# Designing a minibinder for a SmpA / OmlA family protein from Cesiribacter andamanensis

Target sequence: MSMRLLPILMLLLTGCSAEQDIQAWGRQYRQQQDYQSLKQVVARFPAGADTAYLSRLLGDPINMGFDYHYLVDSTGPDGCPVGAVFHISPEGTIDHWWLDQICE

Starting binder sequence: MVEIYVSIIKKDDYYKLRILIFIINDDGSSEPFYEYYDFPKDEIDELFKFIEDLYNKYKNVKDLRFAVKFVN

Folding the sequences together gives this model.
Amino acid sequence: MSMRLLPILMLLLTGCSAEQDIQAWGRQYRQQQDYQSLKQVVARFPAGADTAYLSRLLGDPINMGFDYHYLVDSTGPDGCPVGAVFHISPEGTIDHWWLDQICE
Amino acid sequence: MVEIYVSIIKKDDYYKLRILIFIINDDGSSEPFYEYYDFPKDEIDELFKFIEDLYNKYKNVKDLRFAVKFVN
Repeated sequence: MSMRLLPILMLLLTGCSAEQDIQAWGRQYRQQQDYQSLKQVVARFPAGADTAYLSRLLGDPINMGFDYHYLVDSTGPDGCPVGAVFHISPEGTIDHWWLDQICE
Repeated sequence: MVEIYVSIIKKDDYYKLRILIFIINDDGSSEPFYEYYDFPKDEIDELFKFIEDLYNKYKNVKDLRFAVKFVN
């Protein structure tokens, strides 16, 4: 195999693997609502995605008006629910996202 | 810059007010803060007064974004 073909193949595999990874973690979250899957989605979440992409990936959100919440089946050290927050810009794209306790 | 997003969430017997505040530093970093308040349905005037007072507290910030939305 020539050295020129190896770099091209590695780039193609990396690109497909990244989207396949977030989709696999999203499927796991939709089935299990576990902390690990949500953490991996948040870490991999693409800039410029919209709410339709987010809902397809993680399912129906808790709608807070300006942001969507997705909870996991565990609680944090303060006894509060744990979840991811996805803030929605005025243009309809997700512009901030993080995973933390949500203490009301 | 300060961004404040106020969600008015309708519940069966009350409104829940969720306030999300971003403090955006000069380097572009931000820290989100959120607060929650409950208002009985017969105190909707008090809810709107609370929102007005919140706006007045921040209205002199150089770059303020302030938005309010009802959420079903």

All structures here are computed, and each mutation's effect is inferred from the predicted interface rather than measured.

## 1. What follows from V to I at position 6 and L to Y at position 20?

In the binder's first strand, V6 only grazes the target's F66. In the second, L20 lies at the edge of contact with the target's D67, H87 and W98.

The design ranks far worse than the start, which remains the working design. Y20 hydrogen-bonds to the target's D67 and H69 and reaches V85 and H87, while I6 stays peripheral. However, binder K16 loses its salt bridge and binder K69 its hydrogen bond. The tyrosine may disturb the surrounding fit, though neither mutation is tested alone.

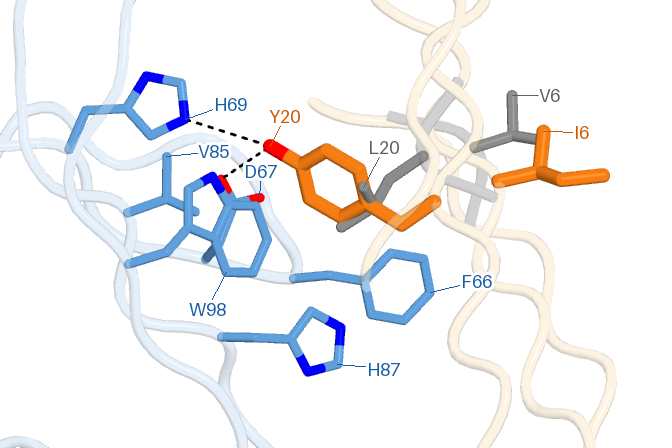
V to I at position 6 and L to Y at position 20, with old side chains gray, new ones orange, and target residues including F66, D67 and H69 blue. Only one of the repeated predictions is pictured each time, with dashes for its possible hydrogen bonds; the text goes by what most predictions agree on, which may be fewer bonds.

## 2. How does I to V at position 9 fare?

Binder I9, in the first strand, rests against M64 in a target loop.

This design ranks worse. V9 makes no lasting contact with the target, and binder K16's salt bridge to target E104 disappears. Valine is one carbon smaller, which probably leaves it short of the methionine.

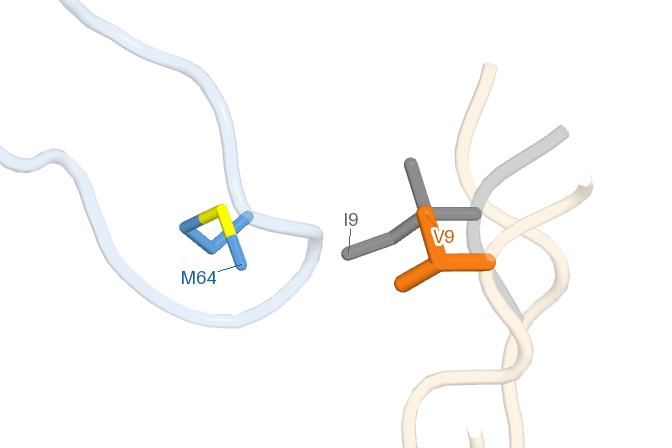
I to V at position 9, beside target M64.

## 3. What do R to I at position 18 and Y to I at position 34 do together?

From the binder's second strand, R18 forms a salt bridge with target D67, lies along M64 and hydrogen-bonds to its backbone. In the third strand, Y34 touches target I102 and hydrogen-bonds to the backbone of Q101.

The pair ranks far worse, and the binder shifts on the target. I18 only brushes the target's M64 and D67, and I34 hardly reaches its H69. Isoleucine offers neither the reach nor the polar groups of the old residues, so either mutation could be responsible.

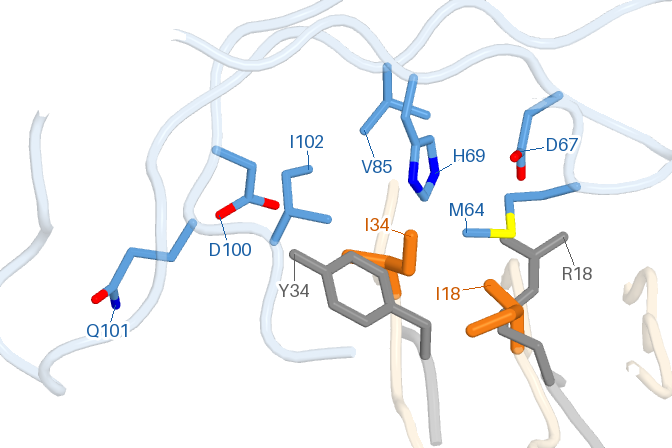
R to I at position 18 and Y to I at position 34, with target M64, D67, H69 and I102.

## 4. What comes of K to L at position 69?

Binder K69, in the fourth strand, lies across the target's G65 and F66 and hydrogen-bonds to the G65 backbone.

The result ranks worse. L69 still covers both residues but has no side-chain group to donate a hydrogen bond, a likely cost. Binder R18 also trades its bond to the target's M64 backbone for one to H69.

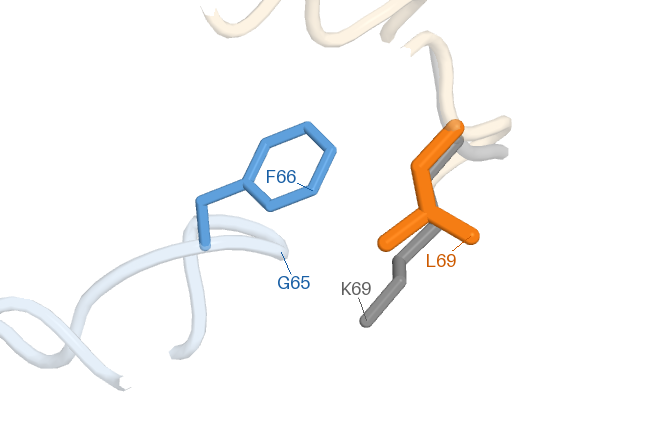
K to L at position 69, against target G65 and F66.

## 5. What about K to M at position 69 with V to T at position 71?

Binder K69 holds the target's G65 and F66, while V71, near the binder's end, sits against the target loop from N63 to G65.

Together they rank worse. Like leucine, M69 keeps the packing without the hydrogen bond. The more polar T71 has no steady partner, and binder I9 loses target M64. A looser hold on this loop is a plausible cause, with each mutation's share unknown.

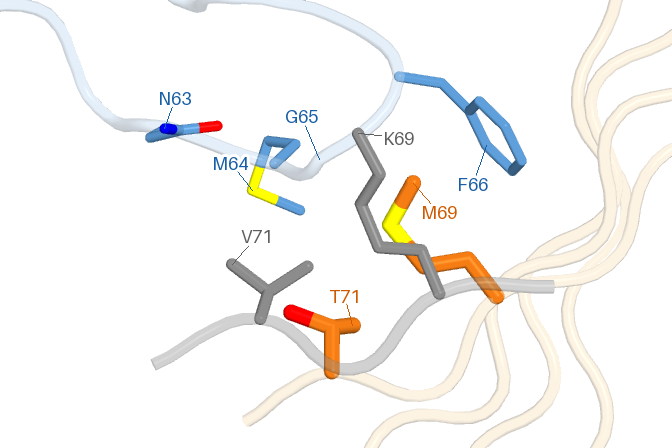
K to M at position 69 and V to T at position 71, along target N63 to F66.

## 6. Where do Y to R at position 5 and P to A at position 32 lead?

Binder Y5, in the first strand, meets the target's F66 and H87. Binder P32, in the third, leans on target W98.

The design ranks far worse, and its placement is too uncertain for new contacts to be read. Both mutations remove a ring from beside aromatic target residues, which may undo the packing there.

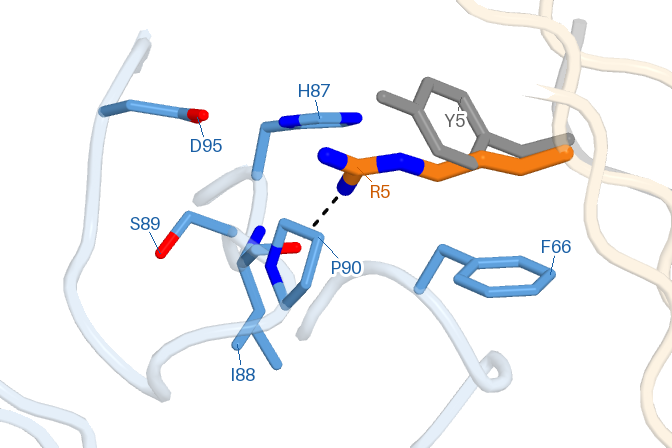
Y to R at position 5, near target F66 and H87.

## 7. What is the effect of F to L at position 22?

Binder F22, in the second strand, contacts H87, H96 and W98 on the target's sheet.

This one ranks better and becomes the working design. L22 keeps the target's H87 and W98, and its binder neighbours move in: L20 meets W98, I24 meets H96, and S30 hydrogen-bonds to H96. A smaller hydrophobic side chain seems to let the sheets settle together, even though binder R18 loses its bond to the target's M64 backbone.

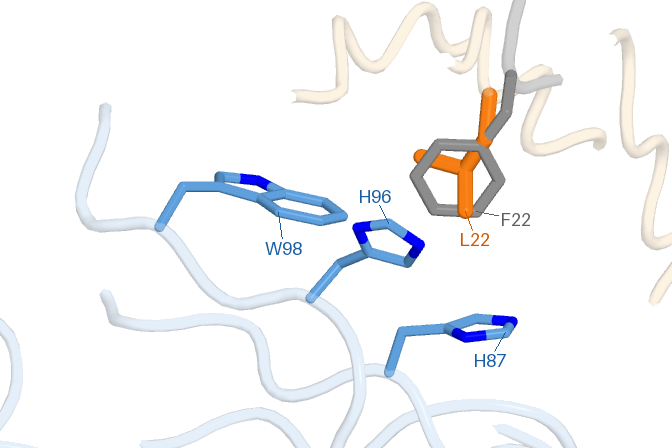
F to L at position 22, facing target H87, H96 and W98.

## 8. How does the binder respond to R to A at position 18?

In the working design, binder R18 still lies along target M64 and pairs with D67.

On its own, this mutation ranks far worse. A18 scarcely reaches M64 and cannot form the salt bridge, and the binder's I24, S30 and V71 lose packing too. Arginine probably serves twice here, with a long stem for the methionine and a positive tip for the aspartate.

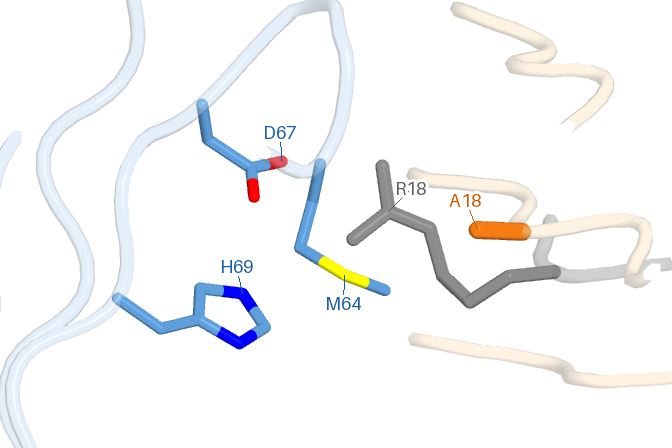
R to A at position 18, with target M64, D67 and H69.

## 9. What does Y to W at position 34 bring?

Binder Y34 now hydrogen-bonds to the target's W98.

With tryptophan, the design ranks far worse. W34 presses against the target's V85 and W98, but the hydrogen bond is gone and binder I9 slips off target M64. The larger, rigid ring system may fit poorly between the two proteins.

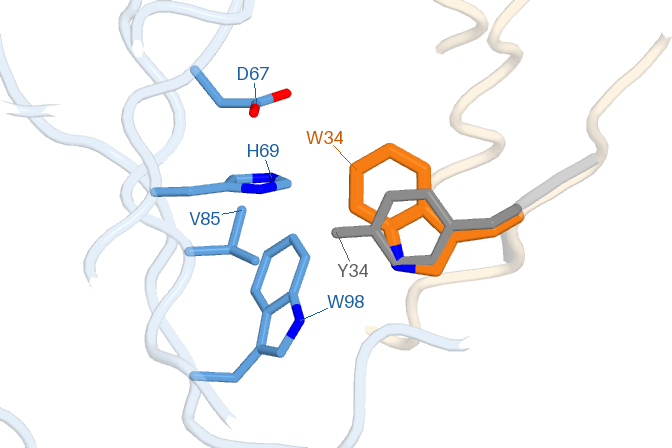
Y to W at position 34, near target V85 and W98.

## 10. What happens with Y to M at position 34 and A to K at position 67?

Binder Y34 has its hydrogen bond to target W98, and binder A67, in the fourth strand, touches target F66.

The combination ranks far better and takes over as the working design, with L22 carried along. M34 nestles against the target's H69 and I102, and K67 stays on F66. Binder L22 also gains target H96, and binder Y36 gains I102. Flexible methionine may fit where rings do not, and lysine may cover more of F66, but the credit cannot be divided.

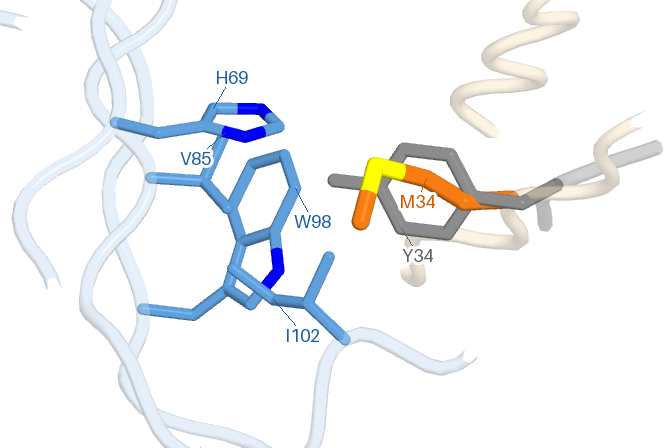
Y to M at position 34, among target H69, V85, W98 and I102.

## 11. How do P to L at position 32 and K to F at position 67 compare?

Binder P32 sits on target W98, and binder K67 on target F66.

This design ranks far worse. Both contacts survive, and F67 also reaches target P90. Yet binder L20 and L22 come off target W98, and L22 leaves H87 as well. The added bulk at one or both positions may pry the central patch apart.

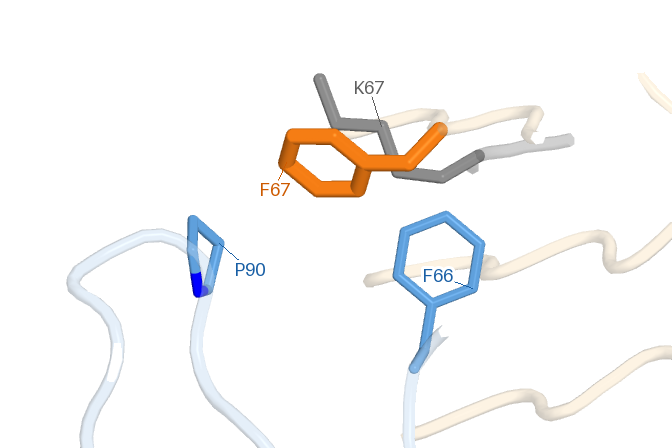
K to F at position 67, beside target F66 and P90.

## 12. What results from Y to N at position 36?

Binder Y36, in the third strand, spans the target's last residues, I102, C103 and E104.

Asparagine ranks worse. N36 reaches only E104, and neighbouring binder M34 loses target H69. A small polar side chain probably cannot cover this stretch as a broad ring does.

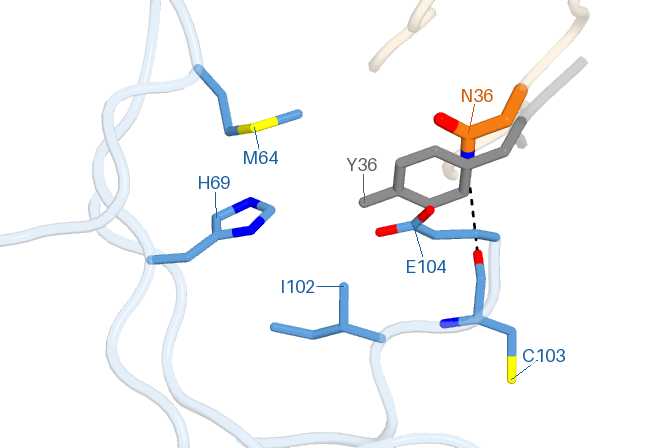
Y to N at position 36, by target I102, C103 and E104.

## 13. What about R to V at position 65?

Binder R65, in the fourth strand, makes only glancing contact with target P90.

The design ranks about the same, so the working design stands. V65 has no regular contact with the target, which suggests that this position contributes little to the interface.

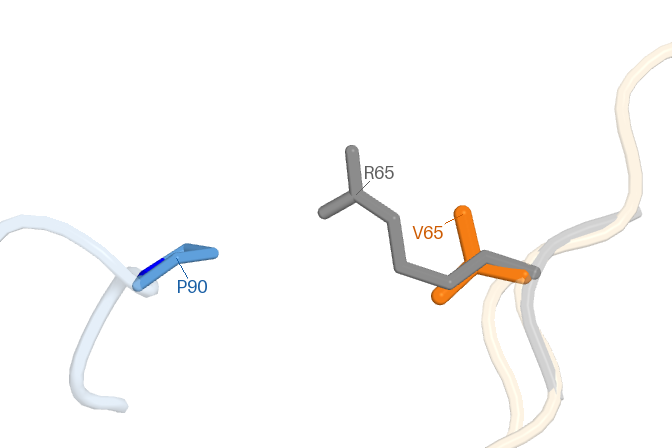
R to V at position 65, near target P90.

## 14. What follows from P to K at position 32 and Y to F at position 36?

Binder P32 touches target W98, while binder Y36 covers the target from I102 to E104.

The ranking hardly moves, and neither mutation is kept. K32 still meets W98, and F36 keeps tyrosine's partners and adds target M64. Meanwhile, binder S30 loses target H96 and binder M34 loses I102. The ring at position 36 appears to matter more than its hydroxyl, although opposing effects could be cancelling.

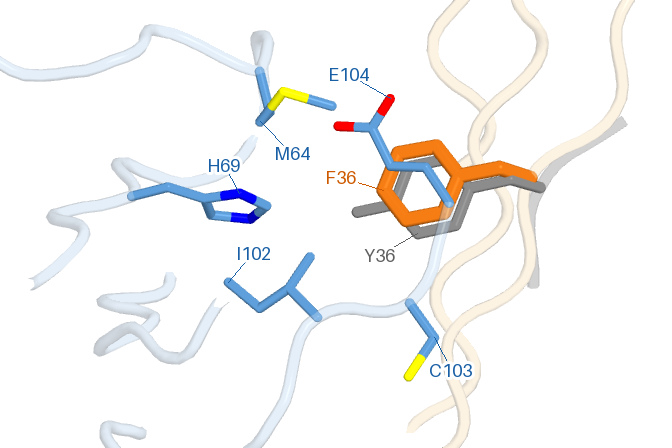
Y to F at position 36, with target M64 and I102 to E104.

## 15. How do Y to A at position 36 and K to R at position 67 fare?

Binder Y36 lies over the target's tail, and binder K67 against target F66.

These mutations rank worse. R67 keeps F66, but A36 retains only target E104, and binder M34 again loses target H69. The salt bridge to E104 passes from binder K16 to R18. The resemblance to design 12 points to the missing ring, without ruling out a cost from R67.

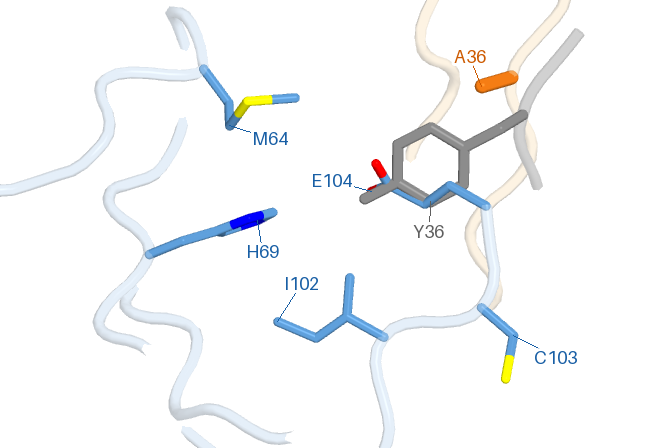
Y to A at position 36, by target I102, C103 and E104.

## 16. What does K to L at position 67 do?

Binder K67's partner is the target's aromatic F66.

Leucine ranks about level with lysine, which stays. L67 maintains the F66 contact, although binder Y36 loses target I102. This suggests that position 67 works through its hydrocarbon portion and needs no charge.

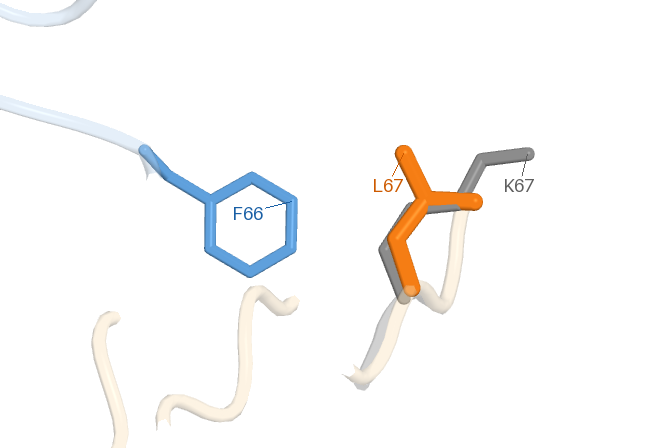
K to L at position 67, against target F66.

## 17. What comes of R to L at position 18 with V to S at position 68?

Binder R18 engages the target's M64 and D67. Binder V68, in the fourth strand, only skims target F66.

The design ranks far worse and is set aside. L18 keeps M64 but forfeits the salt bridge, while S68 remains marginal. Binder K16 also loses target E104, and binder M34 moves from the target's H69 and I102 to W98. As in design 8, the missing charge is a likely cause, though serine could also destabilize its strand.

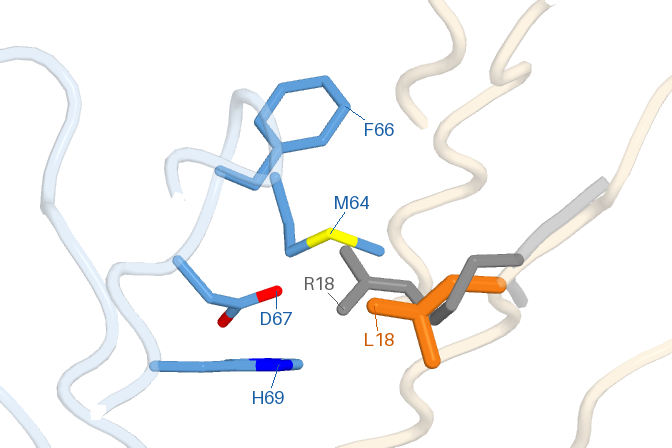
R to L at position 18, with target M64, F66, D67 and H69.

## What does this target want from a binder?

The best design overall is design 10, carrying F to L at position 22, Y to M at position 34 and A to K at position 67. It ranks far better than the start, and its interface is predicted with confidence.

Final binder sequence: MVEIYVSIIKKDDYYKLRILILIINDDGSSEPFMEYYDFPKDEIDELFKFIEDLYNKYKNVKDLRFKVKFVN

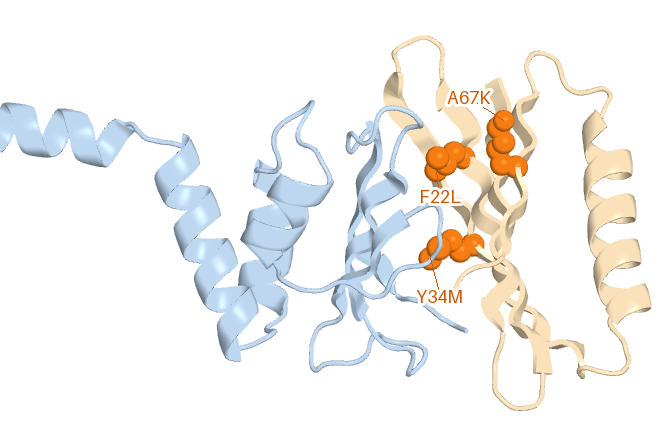
The final complex, with the target pale blue, the binder pale orange and the side chains that differ from the start as orange spheres.

Around the target's M64 to D67, the predictions favor arginine at binder position 18 for the salt bridge, isoleucine at 9 for reach, and lysine at 69 for its backbone hydrogen bond. Binder S7 and V71 also hold this loop, and binder Y5 meets F66. Lysine and leucine do about equally well at binder position 67.

Over the target's H87, H96 and W98, the predictions favor moderate bulk: leucine at binder position 22, supported by L20, I24, S30 and P32. Toward the target's tail, they favor an aromatic ring at binder position 36 and methionine at 34, the latter tested only alongside the change at 67. Binder K16 pairs with target E104, while binder position 65 appears tolerant.

The predictions argue against removing R18, shrinking positions 9 or 36, making position 69 nonpolar, or putting tryptophan at 34. Large rings at 20 and 67 also call for caution, though each appears only in a pair. A new contact can come at the expense of its neighbours, so the fit of the whole face matters most.